# Recognition of a TIGR02646 family protein by a minibinder

The site on this TIGR02646 family protein from Sphingobacteriaceae posed a problem of mixed chemistry. Aromatic and aliphatic side chains lay among lysines and exposed backbone groups, so a partner had to cover nonpolar surface while leaving charges and hydrogen-bonding groups satisfied.

Target sequence: MVNCNYAAIDEYQLFLDITAEKQAAAQRVLNRLAPRVQTAYQTYLTDFPALCLQPGSLFAADRPKYRKTLKGCYGSPTRSFKQFKQNYSGRQHPAIQELCPYCMLETGWTLDHYVGQTAFPEYAILTKNLVPCCFKCNLQKNETWREQGEKVFINFYDDTFLQHRFLDARLVIQGNIPLLRYQLIQPGAISHDEFALIQRHFDALGLLDKYNKKVHNRLSTEISAIRKSIARGKSDAAIAEDLLDRYDSHVNQYGPNHWETLVYLTLANHAPQVRALPIP

Starting binder, 92 residues: SEEELLDELEDIQKRIARRFPDALFYLYKEDGDQKLTVVYNDKIYRFDLKNDKIKGKGFDEDDEEQKELLKLAKELAEVLKKYVEERERRRR

Predicted starting complex, target first:
Amino acid sequence: MVNCNYAAIDEYQLFLDITAEKQAAAQRVLNRLAPRVQTAYQTYLTDFPALCLQPGSLFAADRPKYRKTLKGCYGSPTRSFKQFKQNYSGRQHPAIQELCPYCMLETGWTLDHYVGQTAFPEYAILTKNLVPCCFKCNLQKNETWREQGEKVFINFYDDTFLQHRFLDARLVIQGNIPLLRYQLIQPGAISHDEFALIQRHFDALGLLDKYNKKVHNRLSTEISAIRKSIARGKSDAAIAEDLLDRYDSHVNQYGPNHWETLVYLTLANHAPQVRALPIP
Amino acid sequence: SEEELLDELEDIQKRIARRFPDALFYLYKEDGDQKLTVVYNDKIYRFDLKNDKIKGKGFDEDDEEQKELLKLAKELAEVLKKYVEERERRRR
Repeated sequence: MVNCNYAAIDEYQLFLDITAEKQAAAQRVLNRLAPRVQTAYQTYLTDFPALCLQPGSLFAADRPKYRKTLKGCYGSPTRSFKQFKQNYSGRQHPAIQELCPYCMLETGWTLDHYVGQTAFPEYAILTKNLVPCCFKCNLQKNETWREQGEKVFINFYDDTFLQHRFLDARLVIQGNIPLLRYQLIQPGAISHDEFALIQRHFDALGLLDKYNKKVHNRLSTEISAIRKSIARGKSDAAIAEDLLDRYDSHVNQYGPNHWETLVYLTLANHAPQVRALPIP
Repeated sequence: SEEELLDELEDIQKRIARRFPDALFYLYKEDGDQKLTVVYNDKIYRFDLKNDKIKGKGFDEDDEEQKELLKLAKELAEVLKKYVEERERRRR
């Protein structure tokens, strides 16, 4: 998993630009609401923990028509809002230009509202609230973002612990069949509260189970490659070195917490056990 | 099954990427309803995933490219609706 790059912009000015691009009736509503939108943006951008504790939206008591007009800025995108997505892709780490940051499994075809727009329509077009996302994670996360005043999901703009490895894999051999099993580990650089957030994120999306199922084809391919190296007379140490070089390259591309990256690390640590497997 | 829906989703996404690589997708909730907005060539196409039969809005039925986009986007919307229904059923 890797962080998303937030391109800090004047979010309130973007809201005003979008407002000016709406039809006259929507524009009048949005201009009326604009001072409260500015207040809501200030809380989100400068004091997100306070937002986590806030009982509800600043617009919770507003008429359904006004709340719908705010959400319409997302569902009926204007020129200024369309330009955001075009600029976003070019500024991201190469790994997340194509992959969903929430799972690193699927293509990020849509945007996720980190804070769901149904309850919090004021954040519908706040670009810091918009994260590239695959359809599956978007549907599975739904409107959920907090429980009991705490985040449920990693915030890929703000949470800076993703550089530390918290994902681990174990080689398990059952009936001469090699399997990987993923687990979470807490390194010393990750606090208890940060690790609890990682656990909530993985539990909410079922990521460990998804990784355990996804890895079968990659593991089979890599074991076949190791068997060819053994047939060419390579030692366990040489095989491990080759796998660690691939691990290092993969970390540079996908970070230390990618499911596929851990295939190389795990197999490098288990070259003798792979050598001992029966030939199919 | 969920695995079958995932396979369908990957298949339709690949077909859309081949034919309409510049299409943008906005999957979102609005007032409790799951919606899909598709943007292509500065035009906006909308799907509501709530109803019994998903219908696309904004398409010109006399335009062959738009008819093909409608077909593919509708297939995507149908698969996405099945995911929504499966998730809601499991939450009960």

All structures and binding effects described here were computed rather than measured in a laboratory.

In the starting model, the binder's first strand formed backbone hydrogen bonds with target Thr110, while its two helices contacted target Trp109, Phe135, Lys136 and Leu139. Each mutant was compared with the baseline, the best design up to that point.

## Leu76 to Tyr

The Leu76 to Tyr mutant was predicted to bind more weakly than the baseline. At this position in the binder's second helix, both side chains rested against target Phe135. Elsewhere, binder Leu9, Ile16 and Ile44 lost contacts, while Leu6 and Asp7 gained some. The polar hydroxyl may have been poorly accommodated in nonpolar surroundings, and leucine stayed.

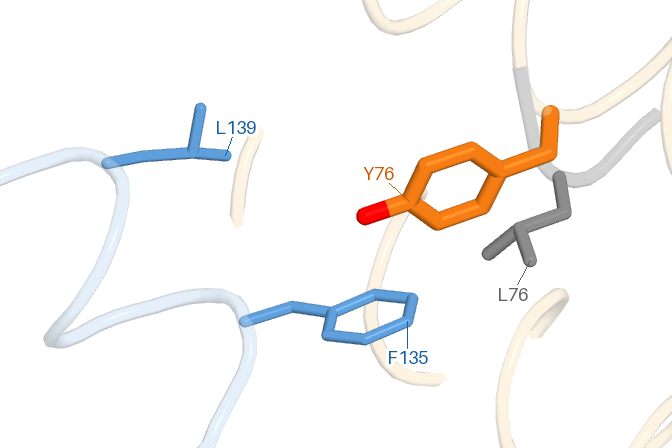
Leu76 to Tyr, with the old side chain gray, the new one orange, and target Phe135 and Leu139 blue. Dashes in these pictures mark polar contacts in a single prediction; the text counts only contacts that most of the models share.

## Thr37 to Tyr

Much weaker binding was computed for Thr37 to Tyr. The threonine, in the binder's second strand, had hydrogen-bonded to the backbone of target Gly75. The mutant could not be placed reliably on the target, so a clash from the large ring remained a conjecture. The mutation was discarded.

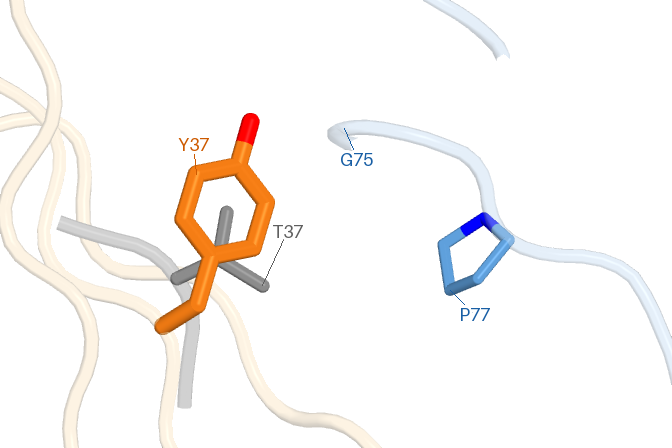
Thr37 to Tyr beside target Gly75 and Pro77.

## Leu76 to Phe

Predicted affinity after Leu76 to Phe stayed near that of the baseline, which was retained. Phenylalanine met target Phe135 as leucine had, and the surrounding contacts shifted much as they had with tyrosine. This suggested that tyrosine's penalty came from its hydroxyl more than its ring.

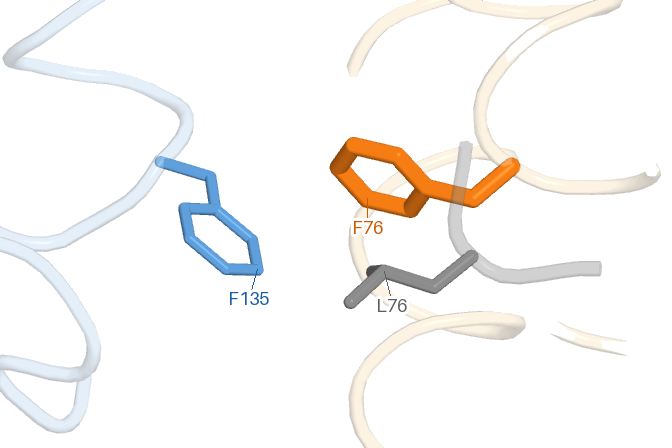
Leu76 to Phe with target Phe135.

## Leu76 to Ile

Introduced into the baseline, Leu76 to Ile produced essentially no change in modelled binding and was not adopted. The branched isomer preserved the contact with target Phe135. The position apparently accepted hydrocarbon side chains of several shapes.

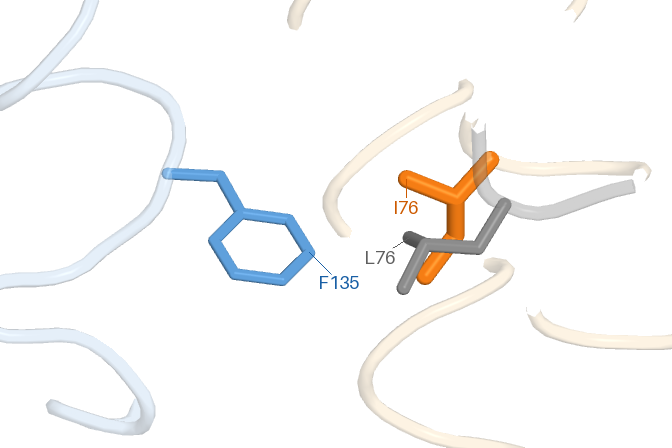
Leu76 to Ile with target Phe135.

## Leu27 to Phe

Set against the baseline, the Leu27 to Phe mutant bound far more weakly in the prediction and was dropped. From the binder's first strand, leucine had made a backbone hydrogen bond to target Thr110 and nestled among Thr110, Phe135, Asn138 and Leu139. No dependable arrangement emerged for the mutant, but a rigid ring plausibly exceeded the space available.

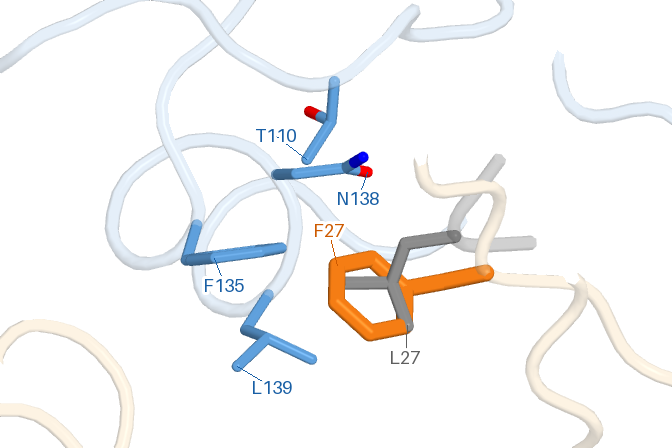
Leu27 to Phe among target Thr110, Phe135, Asn138 and Leu139.

## Leu6 to Gly

The Leu6 to Gly mutant was expected to bind far more strongly than the baseline. Leucine, in the binder's first helix, had leaned on target Lys136, which glycine only grazed. Binder Leu9 now reached that lysine, Leu24 gained contact with target Lys82, and binder Asp42 formed a salt bridge to Lys82. Binder Ile44 left target Pro77.

Glycine usually destabilizes a helix and offers little contact surface, so the benefit was probably indirect: removing bulk may have let the binder settle differently. This mutant became the baseline.

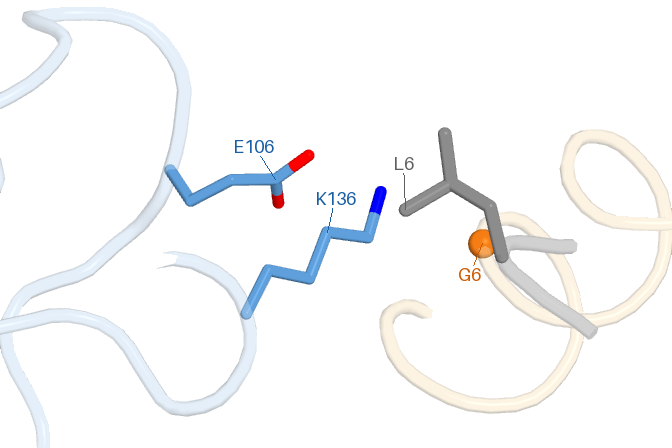
Leu6 to Gly near target Glu106 and Lys136.

## Leu24 to Gln

Following Leu24 to Gln, computed affinity rose above that of the baseline. Leucine, in the binder's first strand, had touched target Lys82, Lys85 and Gln86. Glutamine kept the Lys85 contact and hydrogen-bonded to the backbone of Lys82. Its amide may have suited this polar surface well enough to outweigh two lost contacts, binder Leu27 with target Asn138 and binder Lys29 with target Asn142. Gln24 joined Gly6 in the baseline.

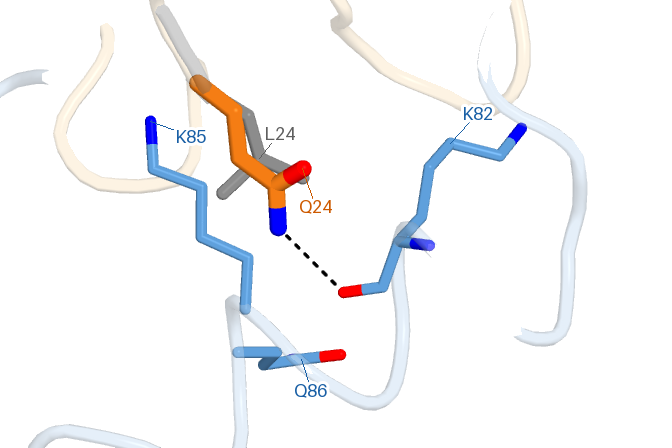
Leu24 to Gln beside target Lys82, Lys85 and Gln86.

## Gln13 to Tyr

Placed in the baseline, Gln13 to Tyr caused a large loss of predicted binding. Glutamine, in the binder's first helix, had lain against both Trp109 and Phe135 of the target, whereas tyrosine met Trp109 and Thr107. Binder Glu10 gained hydrogen bonds to Thr107 but approached the like charge of target Glu106. Binder Phe25 lost its backbone bond to target Thr110, and binder Leu9 and Ile16 lost packing. The ring seemed to have displaced its neighbours, and glutamine was kept.

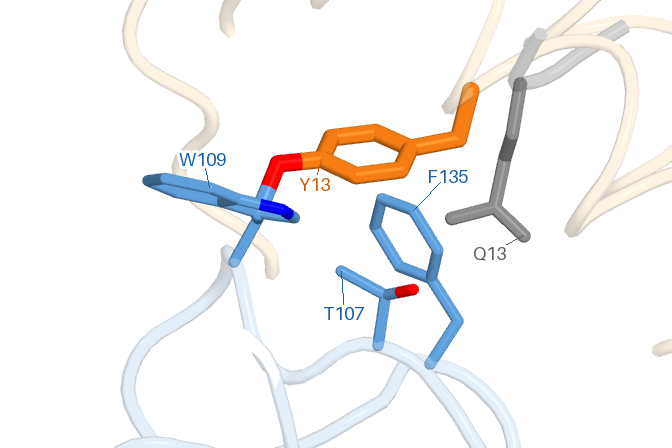
Gln13 to Tyr with target Thr107, Trp109 and Phe135.

## Glu78 to Lys

The Glu78 to Lys mutant and the baseline were predicted to bind about equally. Neither side chain at this position in the binder's second helix engaged the target consistently, which probably explained the tolerance of a charge reversal. The baseline stood.

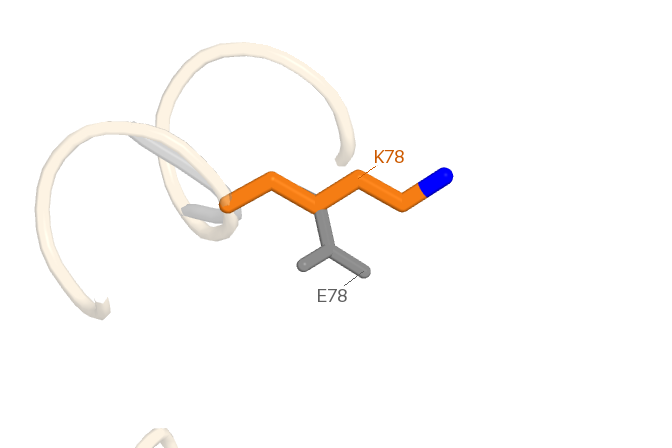
Glu78 to Lys, with no target residue near enough to draw.

## Gln24 to Tyr

The Gln24 to Tyr mutant was expected to show far weaker binding than the baseline. It removed the amide that had bonded to the backbone of target Lys82, and its bound geometry was too uncertain to interpret. Leucine had also lacked that amide at a smaller cost, so aromatic bulk may have added to the penalty. Glutamine remained.

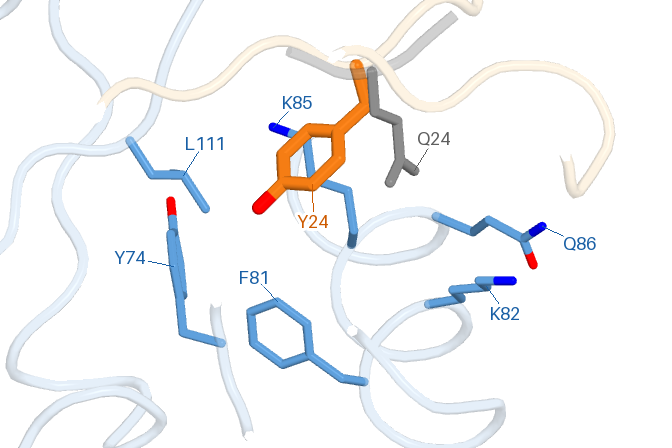
Gln24 to Tyr amid target Tyr74, Phe81, Lys82, Lys85, Gln86 and Leu111.

## Lys14 to Arg

The calculation for Lys14 to Arg gave essentially unaltered binding. The mutation conserved a positive charge in the binder's first helix, where neither residue held a lasting target contact. Elsewhere, binder Glu30 gained a salt bridge with target Lys68, and binder Leu27 shifted its packing from target Thr110 to Asn138, without evident benefit. Lysine was retained.

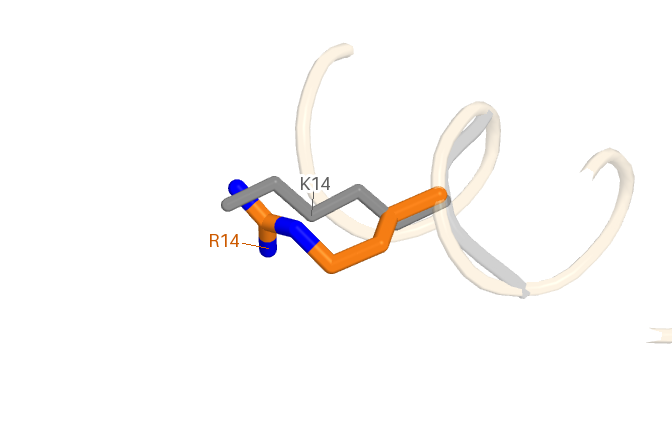
Lys14 to Arg, with no target residue close enough to show.

## Leu9 to Val

Modelled affinity fell sharply from the baseline after Leu9 to Val. In the binder's first helix, leucine had lain against target Lys136, while the shorter valine touched Phe135 instead. Among other shifts, binder Ile16 left target Trp109, and binder Lys29 lost its backbone bond to target Gln117. Valine's reduced reach and lower helix propensity could both have contributed. The mutation was set aside.

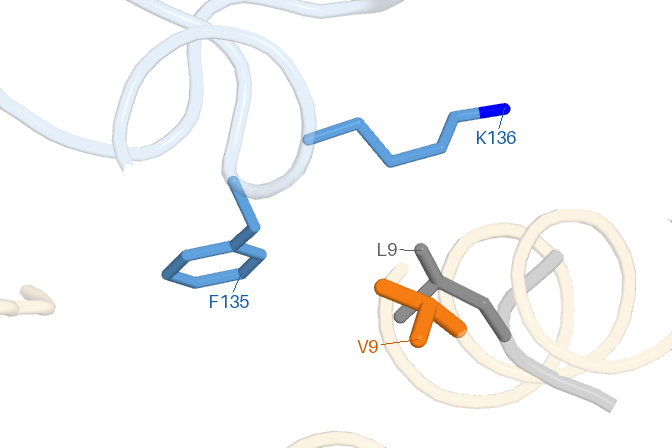
Leu9 to Val beside target Phe135 and Lys136.

## Val39 to Glu

Introduced into the baseline, Val39 to Glu produced no appreciable change in predicted binding. Valine, in the binder's second strand, had contacted target Lys82, and glutamate formed a salt bridge with Lys85 instead. Binder Gln24 meanwhile lost its contacts with both lysines, so gains and losses may have cancelled. The mutation was not carried forward.

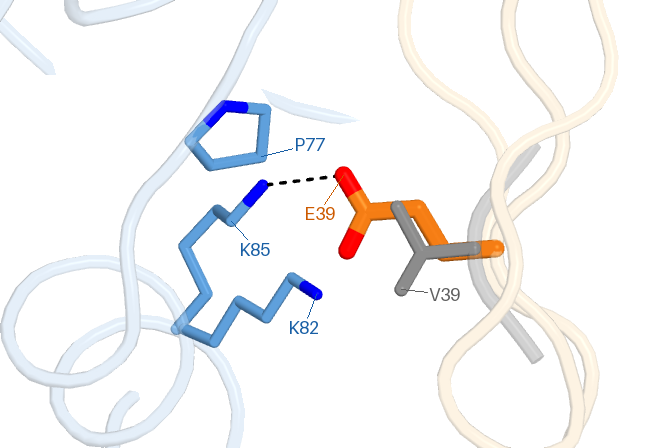
Val39 to Glu near target Pro77, Lys82 and Lys85.

## Thr37 to Leu

Compared with the baseline, the Thr37 to Leu mutant was computed to bind more weakly and was not kept. Leucine exchanged the hydrogen bond to target Gly75 for contact with Pro77. Binder Tyr26 lost its own contact with that proline, and binder Gln24 lost its hydrogen bond, although other contacts formed. Together with the tyrosine mutant, this suggested that position 37 favored a small hydrogen-bond donor.

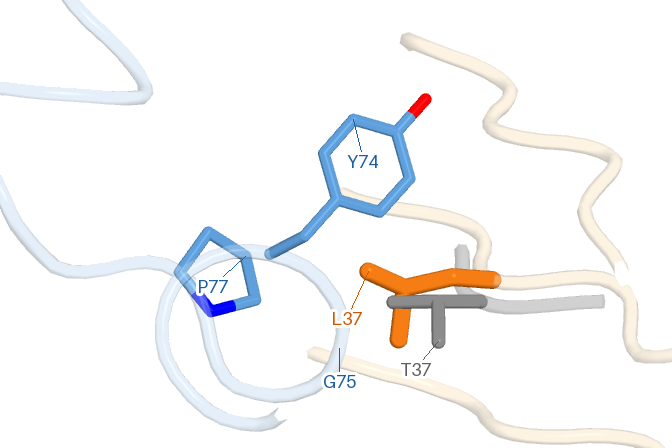
Thr37 to Leu with target Tyr74, Gly75 and Pro77.

## Leu6 to Gly with Leu24 to Gln

The best design carried these two mutations. It was predicted to bind far better than the starting binder, and its interface was modelled with confidence.

Final sequence: SEEELGDELEDIQKRIARRFPDAQFYLYKEDGDQKLTVVYNDKIYRFDLKNDKIKGKGFDEDDEEQKELLKLAKELAEVLKKYVEERERRRR

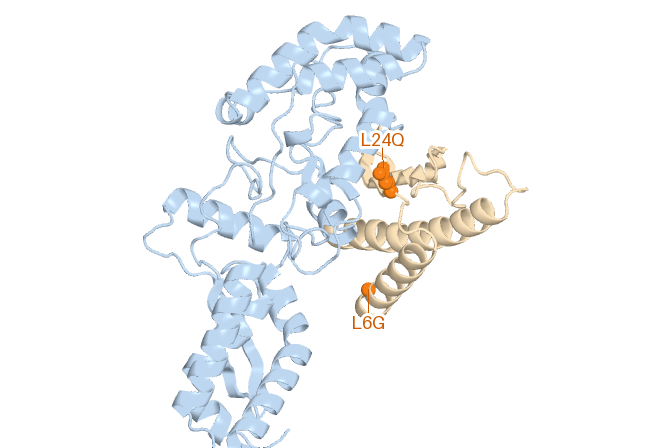
The final complex, with the target pale blue, the binder pale orange, and the mutated positions Gly6 and Gln24 as orange spheres.

The predictions favored a binder whose first strand carried the interface. Phe25 and Leu27 bonded through their backbones to target Thr110 and together covered target Trp109, Phe135 and Leu139, while binder Tyr26 and Tyr28 met target Tyr74. From the helices, the models preferred Leu9 against target Lys136, Gln13 across target Trp109 and Phe135, and a hydrocarbon side chain at position 76. Glycine was strongly preferred to leucine at position 6.

Where the target offered backbone groups, the favored binder residues were the hydrogen-bonding Gln24 and Thr37. Binder Asp31 and Asp42 paired with target lysines, but further salt bridges brought no net predicted gain. The changes to avoid, according to the models, were tyrosine at positions 13, 24, 37 and 76, phenylalanine at 27, leucine at 37 and valine at 9.